The target is a tail fiber protein from Bacillota.

Target sequence (its residues carry no prefix): MQNVGEIKLFAYDDVPCGYLECRGQKLEIVKYPKLYMMIGSKYGDCDERHFYLPNLSAEVPTGMRYCIAYMGEVPRINDEGEEK

Starting antibody Fv (heavy chain H: and light chain L:, each numbered sequentially): VH: DVQLQESGPSLVKPSQTLSLTCSVTGDSITNDEWSWIRKFPGNRLEYMGYVSSRGRTLYNPSLKSRISITRDTSKNQYYLDLNSVTTEDTATYYCANLNRDYWGQGTLVTVSA VL: DIVLTQSPATLSVTPGNSVSLSCRASQSVDENLHWYQQKSHESPRLLIKFASERVSGIPSRFSGSGSGTDFTLSINSVETEDFGMYFCQQGYLFPYTFGGGTKLEIK

The two are predicted to dock like this:
Amino acid sequence: MQNVGEIKLFAYDDVPCGYLECRGQKLEIVKYPKLYMMIGSKYGDCDERHFYLPNLSAEVPTGMRYCIAYMGEVPRINDEGEEK
Amino acid sequence: DVQLQESGPSLVKPSQTLSLTCSVTGDSITNDEWSWIRKFPGNRLEYMGYVSSRGRTLYNPSLKSRISITRDTSKNQYYLDLNSVTTEDTATYYCANLNRDYWGQGTLVTVSA
Amino acid sequence: DIVLTQSPATLSVTPGNSVSLSCRASQSVDENLHWYQQKSHESPRLLIKFASERVSGIPSRFSGSGSGTDFTLSINSVETEDFGMYFCQQGYLFPYTFGGGTKLEIK
């Protein structure tokens, strides 16, 4: 099972289950609550009901797509105690 | 080992605010989803909402403006406030983290005149 | 909200027999459906995540299947420690919701 918020490059035409193509789209928080928990408003402020994905469409090799996982395991985040 | 422990009153009068504390040991509440879930008489479970990184919250619309979930990361505690309670809010309240399968033991709160 | 309908409400079984518990969603939840066990006076415990992935430490007699709207929890050769309540939970659309539960009891 992939980790929520992982970005992968795919060489095939379809977007796999549990992923969204990273084209800067506006998403409803209630439809993607785990992804919202991970990335918040990092890619642009919106309103109390929405958030944005990163837009990576300009960086993609021909025929490929960057996609972000919205379903899967929630990764553990390193605590602030590791800043040193 | 991670432990979650609910604390607060077992009896609250109608129209008052139900306030509960979850004390977490063995893991930090700084990140992840830290939730409140309640179980009504008759075994119906309701996900109430969570608090997460940077204090971000998401609440069940059925509770609208009555619910507030807050945290104190220095105490490693998070809190439930449920305003304007009625007898329909009588339930066993759990603090939980569904991503990690952490659950407190649950605390019964009765709303009665 | 996504409604999860569990059936049967109560399932009486003799230890050693096998059972299947049903959970039906009011709309597709893909594989974002999880199964919990709750015994009397205990907190819920996760058995199966993402429809079919057994949690570490859960006995192999527990298995899950399904996707979309129809899901099944199977228990091969029920043991006396398995009696209690079983809930399905969807994580697909907020608010997350739980089924009404199936009570597994001794026949």
């Amino acid at each position: 099972m992939q980790n929520v918020g992982e970005i992968k490059l795919f060489a095939y035409d379809d977007v796999p289950c549990g992923y969204l193509e990273c084209r800067g789209q506006k998403l409803e928080i209630v439809k993607y609550p785990k992804l919202y928990m991970m990335i918040g408003s990092k890619y642009g402020d919106c309103d109390e009901r929405h958030f944005y994905l990163p837009n990576l469409s300009a960086e993609v090799p021909t025929g490929m797509r960057y996609c972000i996982a919205y379903m899967g395991e929630v990764p553990r985040i390193n605590d602030e105690g590791e800043e040193k | 080992d991670v432990q979650l422990q609910e604390s607060g009153p077992s009896l609250v009068k109608p129209s008052q605010t139900l306030s509960l504390t979850c004390s977490v040991t063995g893991d930090s509440i700084t990140n992840d989803e830290w939730s409140w879930i309640r179980k009504f008489p008759g075994n119906r479970l309701e996900y109430m909402g969570y608090v997460s990184s940077r204090g971000r919250t998401l609440y069940n619309p059925s509770l609208k403006s009555r619910i507030s979930i807050t945290r104190d990361t220095s105490k490693n505690q998070y809190y439930l406030d449920l305003n304007s309670v009625t007898t329909e809010d009588t339930a066993t309240y759990y603090c939980a983290n569904l991503n990690r399968d952490y659950w407190g033991q649950g605390t019964l709160v009765t709303v009665s005149a | 909200d996504i409604v999860l309908t569990q059936s049967p409400a109560t399932l009486s079984v003799t230890p050693g027999n096998s059972v299947s518990l049903s959970c039906r969603a009011s709309q597709s939840v893909d594989e974002n459906l999880h199964w919990y066990q709750q015994k009397s006076h205990e907190s819920p415990r996760l058995l199966i995540k993402f429809a079919s992935e057994r949690v570490s430490g859960i006995p192999s007699r527990f298995s899950g299947s399904g996707s979309g709207t129809d899901f099944t929890l199977s228990i091969n050769s029920v043991e006396t420690e398995d009696f209690g309540m079983y809930f399905c939970q969807q994580g697909y659309l907020f608010p997350y919701t739980f089924g009404g539960g199936t009570k597994l009891e001794i026949k």

All structures and binding effects here are predicted by a model, and none is an experimental finding.

## Round 1

How does the starting design respond to H:N99M in CDR-H3 and L:F50W in CDR-L2?

Prediction: Binding is much weaker, and the starting design remains the running best. Beforehand, H:Asn99 hydrogen-bonds to Lys34 and rests against Val74, while L:Phe50 lies against Met1 and Gly72. Methionine lacks the polar amide and tryptophan needs more room, but the mutant cannot be placed reliably on the target, so the cause is uncertain.

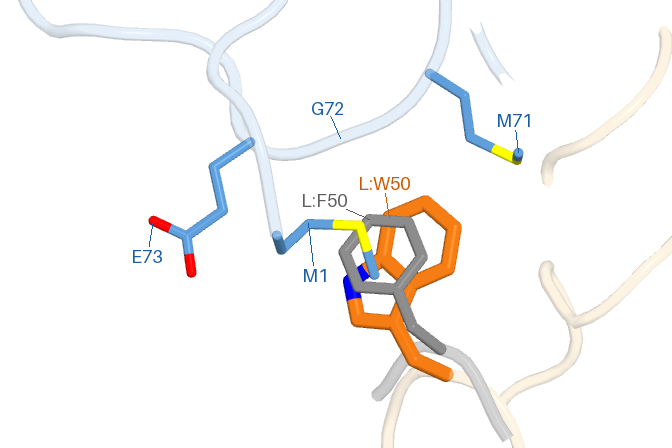
L:F50W near Met1, Gly72 and Glu73, with the old side chain gray, the new one orange and target residues blue. Dashes in these pictures mark polar contacts in a single prediction; the description keeps to bonds found in a majority of the models.

## Round 2

What follows from H:T30N in CDR-H1 and L:Y96F in CDR-L3?

Prediction: Binding is stronger, and this becomes the running best. Without its hydroxyl, the ring at L:96 keeps Pro33 and also reaches Lys34, perhaps because a nonpolar ring suits the hydrocarbon parts of those residues. H:Asn30 grazes Asp79, Glu82 and Glu83, where threonine had no lasting contact. Elsewhere, H:Tyr50 settles against Met37 and H:Arg100 against Arg76. Neither mutation can take sole credit.

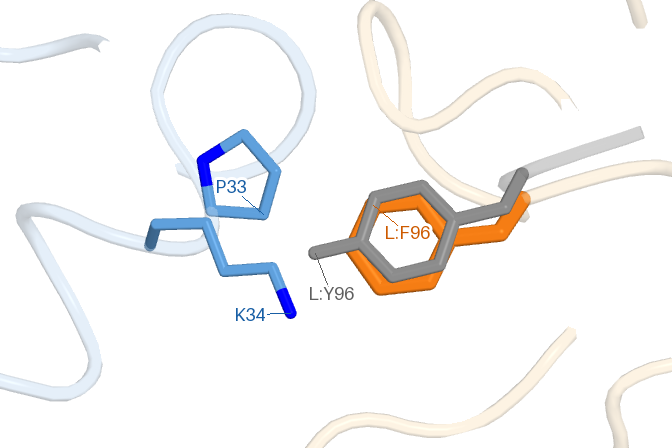
L:Y96F beside Pro33 and Lys34.

## Round 3

What do H:E33H in CDR-H1 and L:Y92M in CDR-L3 do?

Prediction: The pair weakens binding and is dropped. H:His33 still touches Met37 but lacks the glutamate's salt bridge to Lys34, a plausible cost. L:Met92, like the tyrosine, only skims the surface around Lys31 and Pro33. H:Ser28 also loses its hydrogen bond to Asp79, though H:Asn31 and H:Arg56 gain bonds to the target backbone.

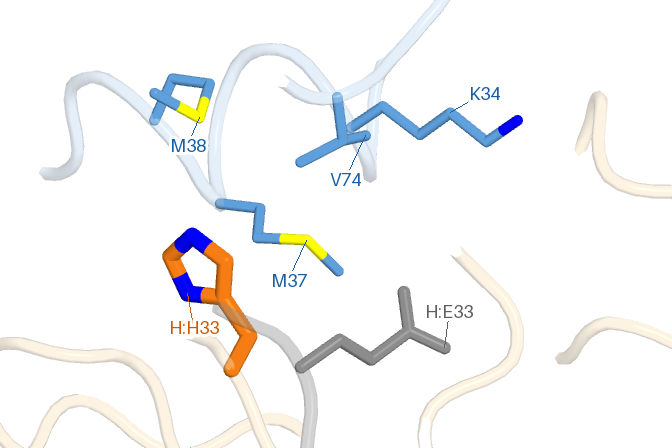
H:E33H with Lys34, Met37, Met38 and Val74.

## Round 4

How do H:L58I in CDR-H2 and L:Y92V affect the running best?

Prediction: Binding becomes much weaker, so neither is kept. H:Ile58 meets Ile29 as leucine did, and L:Val92 stays peripheral. The losses lie elsewhere, including the H:Glu33 salt bridge to Lys34 and the L:Leu93 contact with Val30. Both new side chains branch close to the backbone, which may shift their loops.

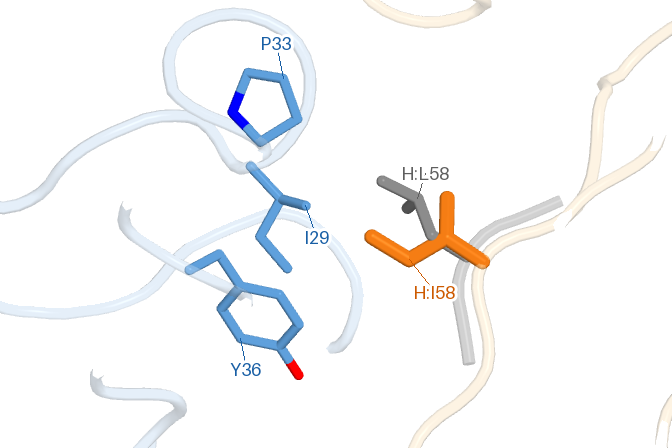
H:L58I near Ile29, Pro33 and Tyr36.

## Round 5

What happens when H:E33H is combined with H:R56Y in CDR-H2 and L:E31N in CDR-L1?

Prediction: Stronger binding makes this the running best. H:Tyr56 gives up the arginine's hydrogen bond to the Met37 backbone, but its broad ring covers Ser41 as well as Tyr36 and Gly40. H:Tyr50 gains hydrogen bonds to the backbone of Pro33 and Met37, and H:Asn31 to that of Ile77. L:Asn31 brushes Met1, where glutamate had no stable contact.

H:His33 stays against Met37, while the salt bridge and the H:Asn99 hydrogen bond to Lys34 disappear. Since H:E33H also featured in round 3, its companions seem to matter.

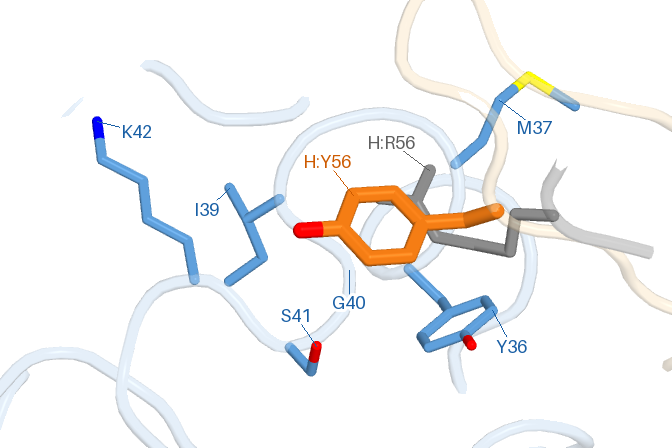
H:R56Y beside Tyr36, Met37, Gly40 and Ser41.

## Round 6

What is the effect of H:L58V with L:F96Y?

Prediction: Binding is far weaker, and both are discarded. In the running best, H:Leu58 touches Ile29 and Pro33, and L:Phe96 touches Pro33 and Lys34. Shortening one and adding a hydroxyl to the other could disturb the fit around Pro33, but the mutant has no dependable modelled position to confirm this.

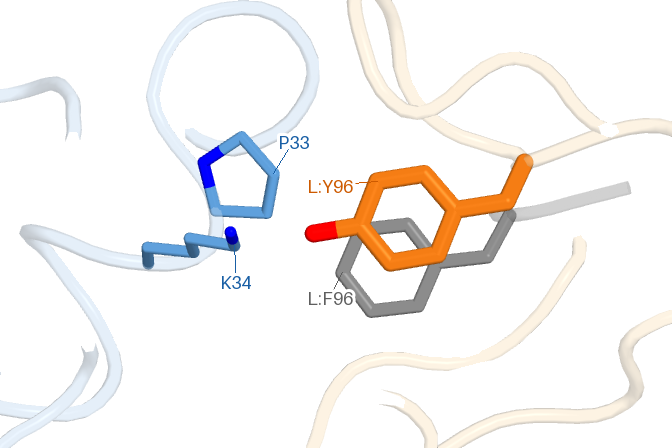
L:F96Y next to Pro33 and Lys34.

## Round 7

How does the design fare with H:R54H and H:Y56I in CDR-H2, plus H:R100E in CDR-H3?

Prediction: It binds much more weakly, and the running best stands. H:Glu100 and H:Asp32 form salt bridges with Arg76, but the hydrogen bonds from H:Arg100 to the backbone of Val74 and Pro75 are gone. H:Ile56 misses Ser41, and the faint contacts of H:54 move from Ile77 and Asp79 to Met37 and Met38. The new charge pairs apparently cannot offset the losses.

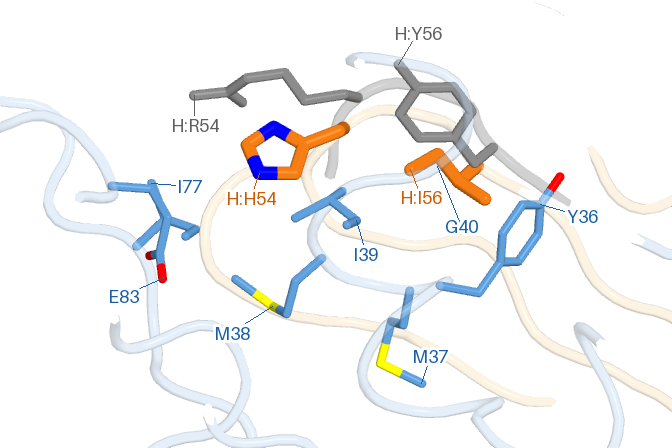
H:Y56I and H:R54H with Tyr36, Met37, Met38, Gly40 and Ile77.

## Round 8

Where do H:R54S, H:Y56R and L:F96Y lead?

Prediction: They lead to much weaker binding and are set aside. H:Arg56 regains its bond to the Met37 backbone but loses Ser41, L:Tyr96 loses Lys34, and H:Ser54 makes no lasting contact. H:Asn31 no longer rests on Ile77, and H:Tyr50 loses its backbone bonds. Undoing parts of rounds 2 and 5 probably contributes.

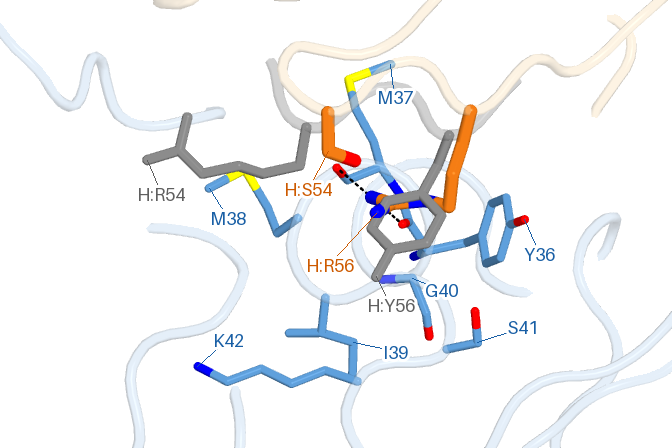
H:Y56R and H:R54S near Tyr36, Met37, Gly40 and Ser41.

## Round 9

What results from pairing H:Y56R with H:L58V?

Prediction: Binding falls sharply, leaving the running best unchanged. H:Arg56 hydrogen-bonds to the backbone of Tyr36 and Met37 but leaves Ser41. The shorter H:Val58 touches Tyr36 instead of Ile29 and Pro33, suggesting that leucine's reach matters at this hydrophobic patch.

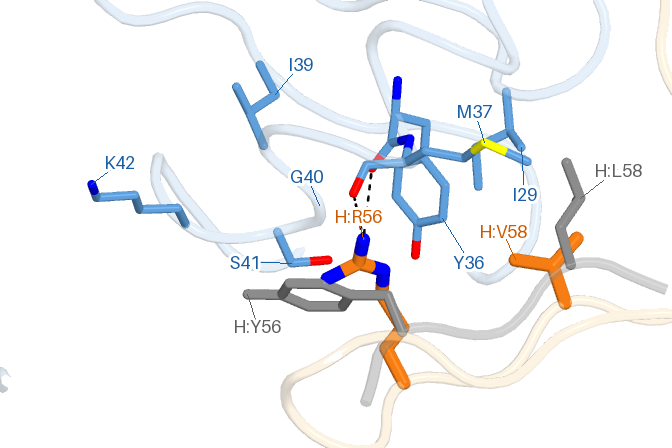
H:Y56R and H:L58V with Ile29, Tyr36, Met37 and Ser41.

## Round 10

What comes of L:D30F in CDR-L1 together with L:Y92M?

Prediction: The pair strengthens binding and joins the running best. L:Phe30 replaces a charged aspartate against Met71, and L:Met92 packs there too, whereas the tyrosine only skimmed Lys31 and Pro33. Nonpolar neighbours probably suit this methionine. L:Met92 did not reach it in round 3, so the phenylalanine or the intervening mutations may help position it.

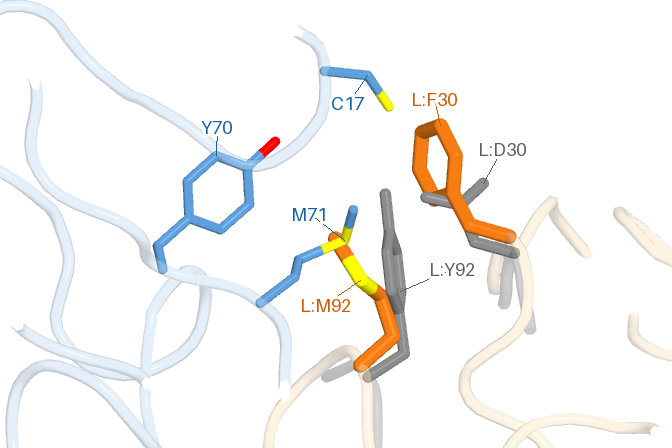
L:Y92M and L:D30F near Tyr70 and Met71.

## Round 11

How does binding respond to H:D27L in CDR-H1 and L:E53R in CDR-L2?

Prediction: It is essentially unchanged, and neither mutation is adopted. L:Arg53 turns a like-charge encounter with Glu73 into a salt bridge and touches Met1. Meanwhile, H:Leu27 gives up the salt bridge to Arg76 and only grazes Asp79, and H:Asn31 loses its backbone bond to Ile77. Gains and losses may cancel.

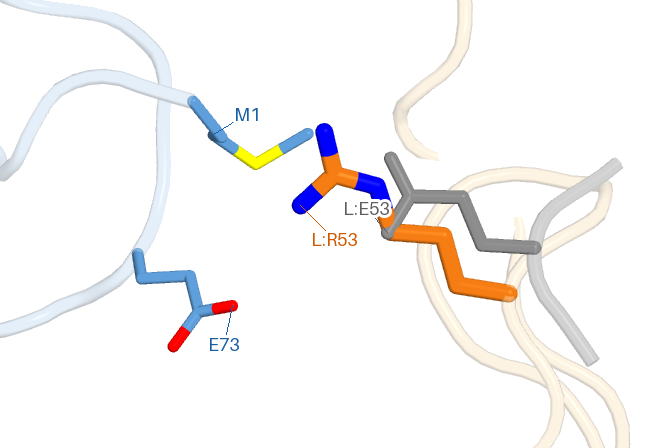
L:E53R beside Met1 and Glu73.

## Round 12

What do H:D32Q in CDR-H1 and L:F50M bring?

Prediction: Weaker binding leaves the running best in place. L:Met50 keeps Met1 but misses Gly72 and Glu73, which the flat ring covered. H:Gln32 lies against Arg76, which aspartate scarcely reached, while H:Arg100 loses that contact and its bonds to Val74 and Pro75. The glutamine may be displacing it.

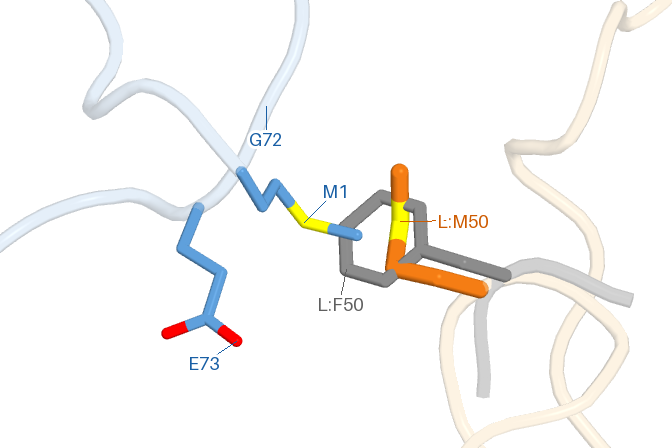
L:F50M with Met1, Gly72 and Glu73.

## Round 13

What happens with H:Y50F in CDR-H2 and L:L93V in CDR-L3?

Prediction: Binding stays about level, so the running best is retained. H:Phe50 still packs against Met37 but cannot hydrogen-bond to the backbone there or at Pro33, suggesting that the hydroxyl is dispensable. L:Val93 leaves Lys31 and only brushes Val30 and Pro33. A new contact between L:Met92 and Tyr70 may compensate in part.

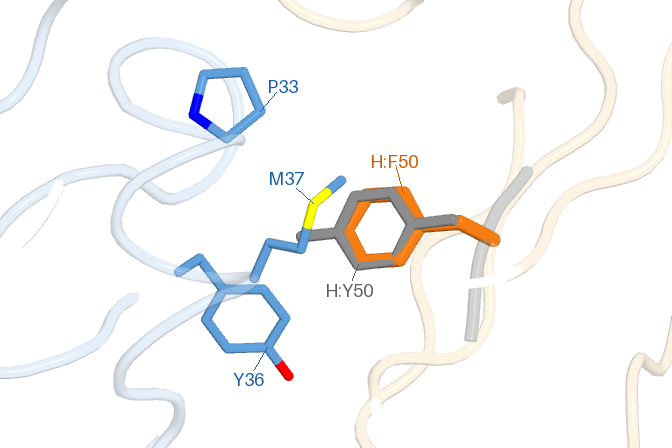
H:Y50F near Pro33, Tyr36 and Met37.

## Round 14

How does the running best take H:H33E and H:Y56R?

Prediction: Restoring these starting residues makes binding much weaker, and they are not kept. H:Glu33 touches Met37, as histidine did, without recovering the Lys34 salt bridge. H:Arg56 again trades Ser41 for a bond to the Met37 backbone, and H:Asn31 lets go of Ile77. This supports the heavy-chain pair from round 5 without separating its members.

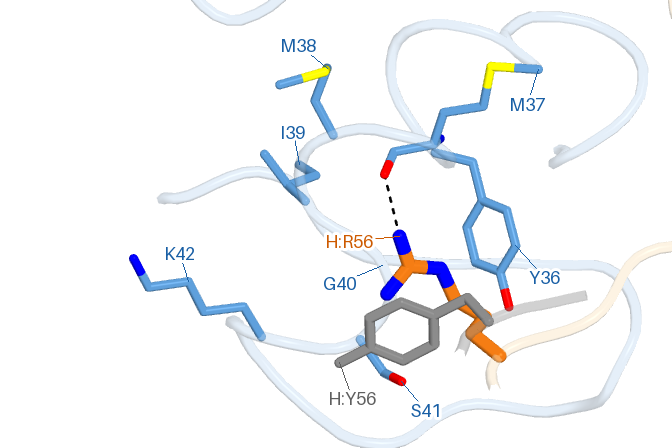
H:Y56R beside Tyr36, Met37, Gly40 and Ser41.

## Round 15

What is the outcome of H:H33T with H:Y56P?

Prediction: Binding is weaker, and the pair is dropped. H:Thr33 preserves the Met37 contact, but H:Pro56 touches only Tyr36, abandoning Gly40 and Ser41. Proline's short reach and constrained backbone are plausible causes, although threonine may contribute.

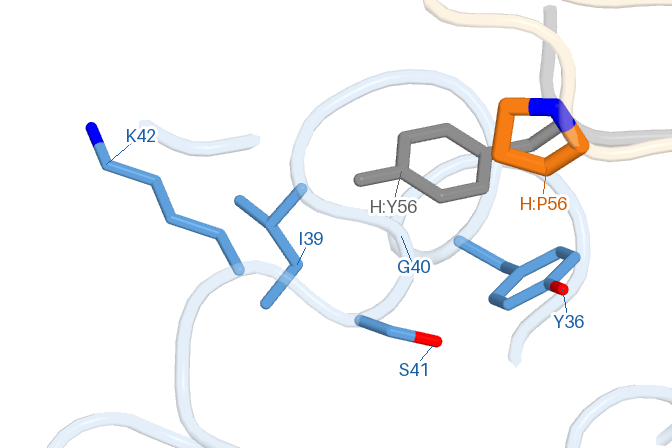
H:Y56P near Tyr36, Gly40 and Ser41.

## Round 16

What do H:N31W and H:H33W, both in CDR-H1, do?

Prediction: They weaken binding greatly and are not carried forward. H:Trp31 spreads from Arg76 and Ile77 to Asn78, Glu82, Glu83 and Lys84, but lacks the asparagine's hydrogen bonds to the backbone of Ile77 and Asp79. H:Trp33 adds Val74 to its Met37 contact. Despite new salt bridges nearby, the bulk may unsettle CDR-H2: H:Tyr50 loses its bond to Met37, H:Ser52 leaves Met37, and H:Tyr56 leaves Ser41.

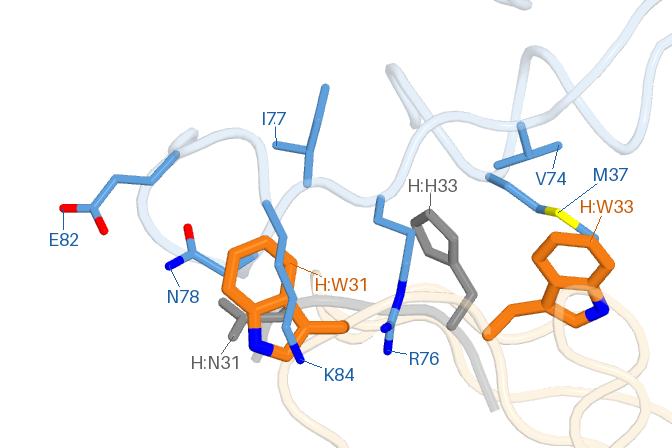
H:N31W and H:H33W with Met37, Val74, Arg76, Ile77 and Lys84.

## What this target wants

The best design overall comes from round 10 and is predicted to bind much more strongly than the start. It carries H:T30N, H:E33H, H:R56Y, L:D30F, L:E31N, L:Y92M and L:Y96F.

Final sequence: VH: DVQLQESGPSLVKPSQTLSLTCSVTGDSINNDHWSWIRKFPGNRLEYMGYVSSRGYTLYNPSLKSRISITRDTSKNQYYLDLNSVTTEDTATYYCANLNRDYWGQGTLVTVSA VL: DIVLTQSPATLSVTPGNSVSLSCRASQSVFNNLHWYQQKSHESPRLLIKFASERVSGIPSRFSGSGSGTDFTLSINSVETEDFGMYFCQQGMLFPFTFGGGTKLEIK

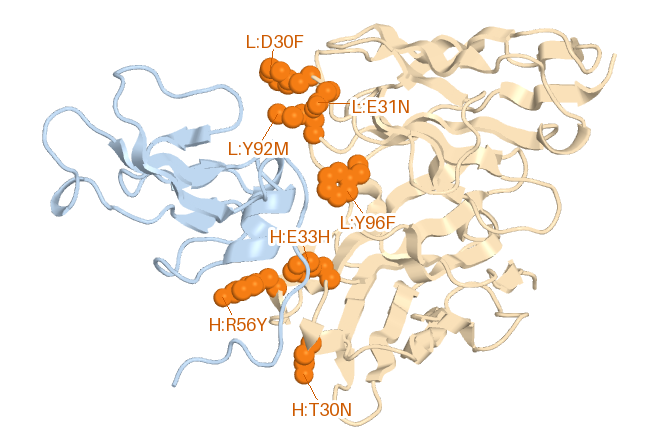
The final complex, with the target pale blue, the binder pale orange and side chains that differ from the start as orange spheres.

Because mutations always came in groups, preferences at single positions are inferences. Along the target's stretch from Ile29 to Ser41, the predictions favor closely fitted rings and nonpolar side chains: H:Tyr56 across Tyr36, Gly40 and Ser41, H:Leu58 on Ile29 and Pro33, and L:Phe96 on Pro33 and Lys34. Met37 is met by H:His33 and by either tyrosine or phenylalanine at H:50. L:Phe94, never varied, adds contacts with Val30 and Pro33.

Along the loop from Met71 to Asp79, they favor nonpolar L:Phe30 and L:Met92 around Met71, and L:Phe50 over Gly72, Glu73 and nearby Met1. Beyond these, H:Arg100 and H:Asn31 supply hydrogen bonds to the target backbone, while L:Lys49 pairs with Glu73 and H:Asp27 with Arg76.

The predictions disfavor designs with arginine, isoleucine or proline at H:56, valine or isoleucine at H:58, tyrosine at L:96, methionine or tryptophan at L:50, or tryptophans at H:31 and H:33 together. Extra salt bridges or a wider footprint bring no predicted gain in the designs that give up backbone hydrogen bonds along the Val74 to Asp79 segment.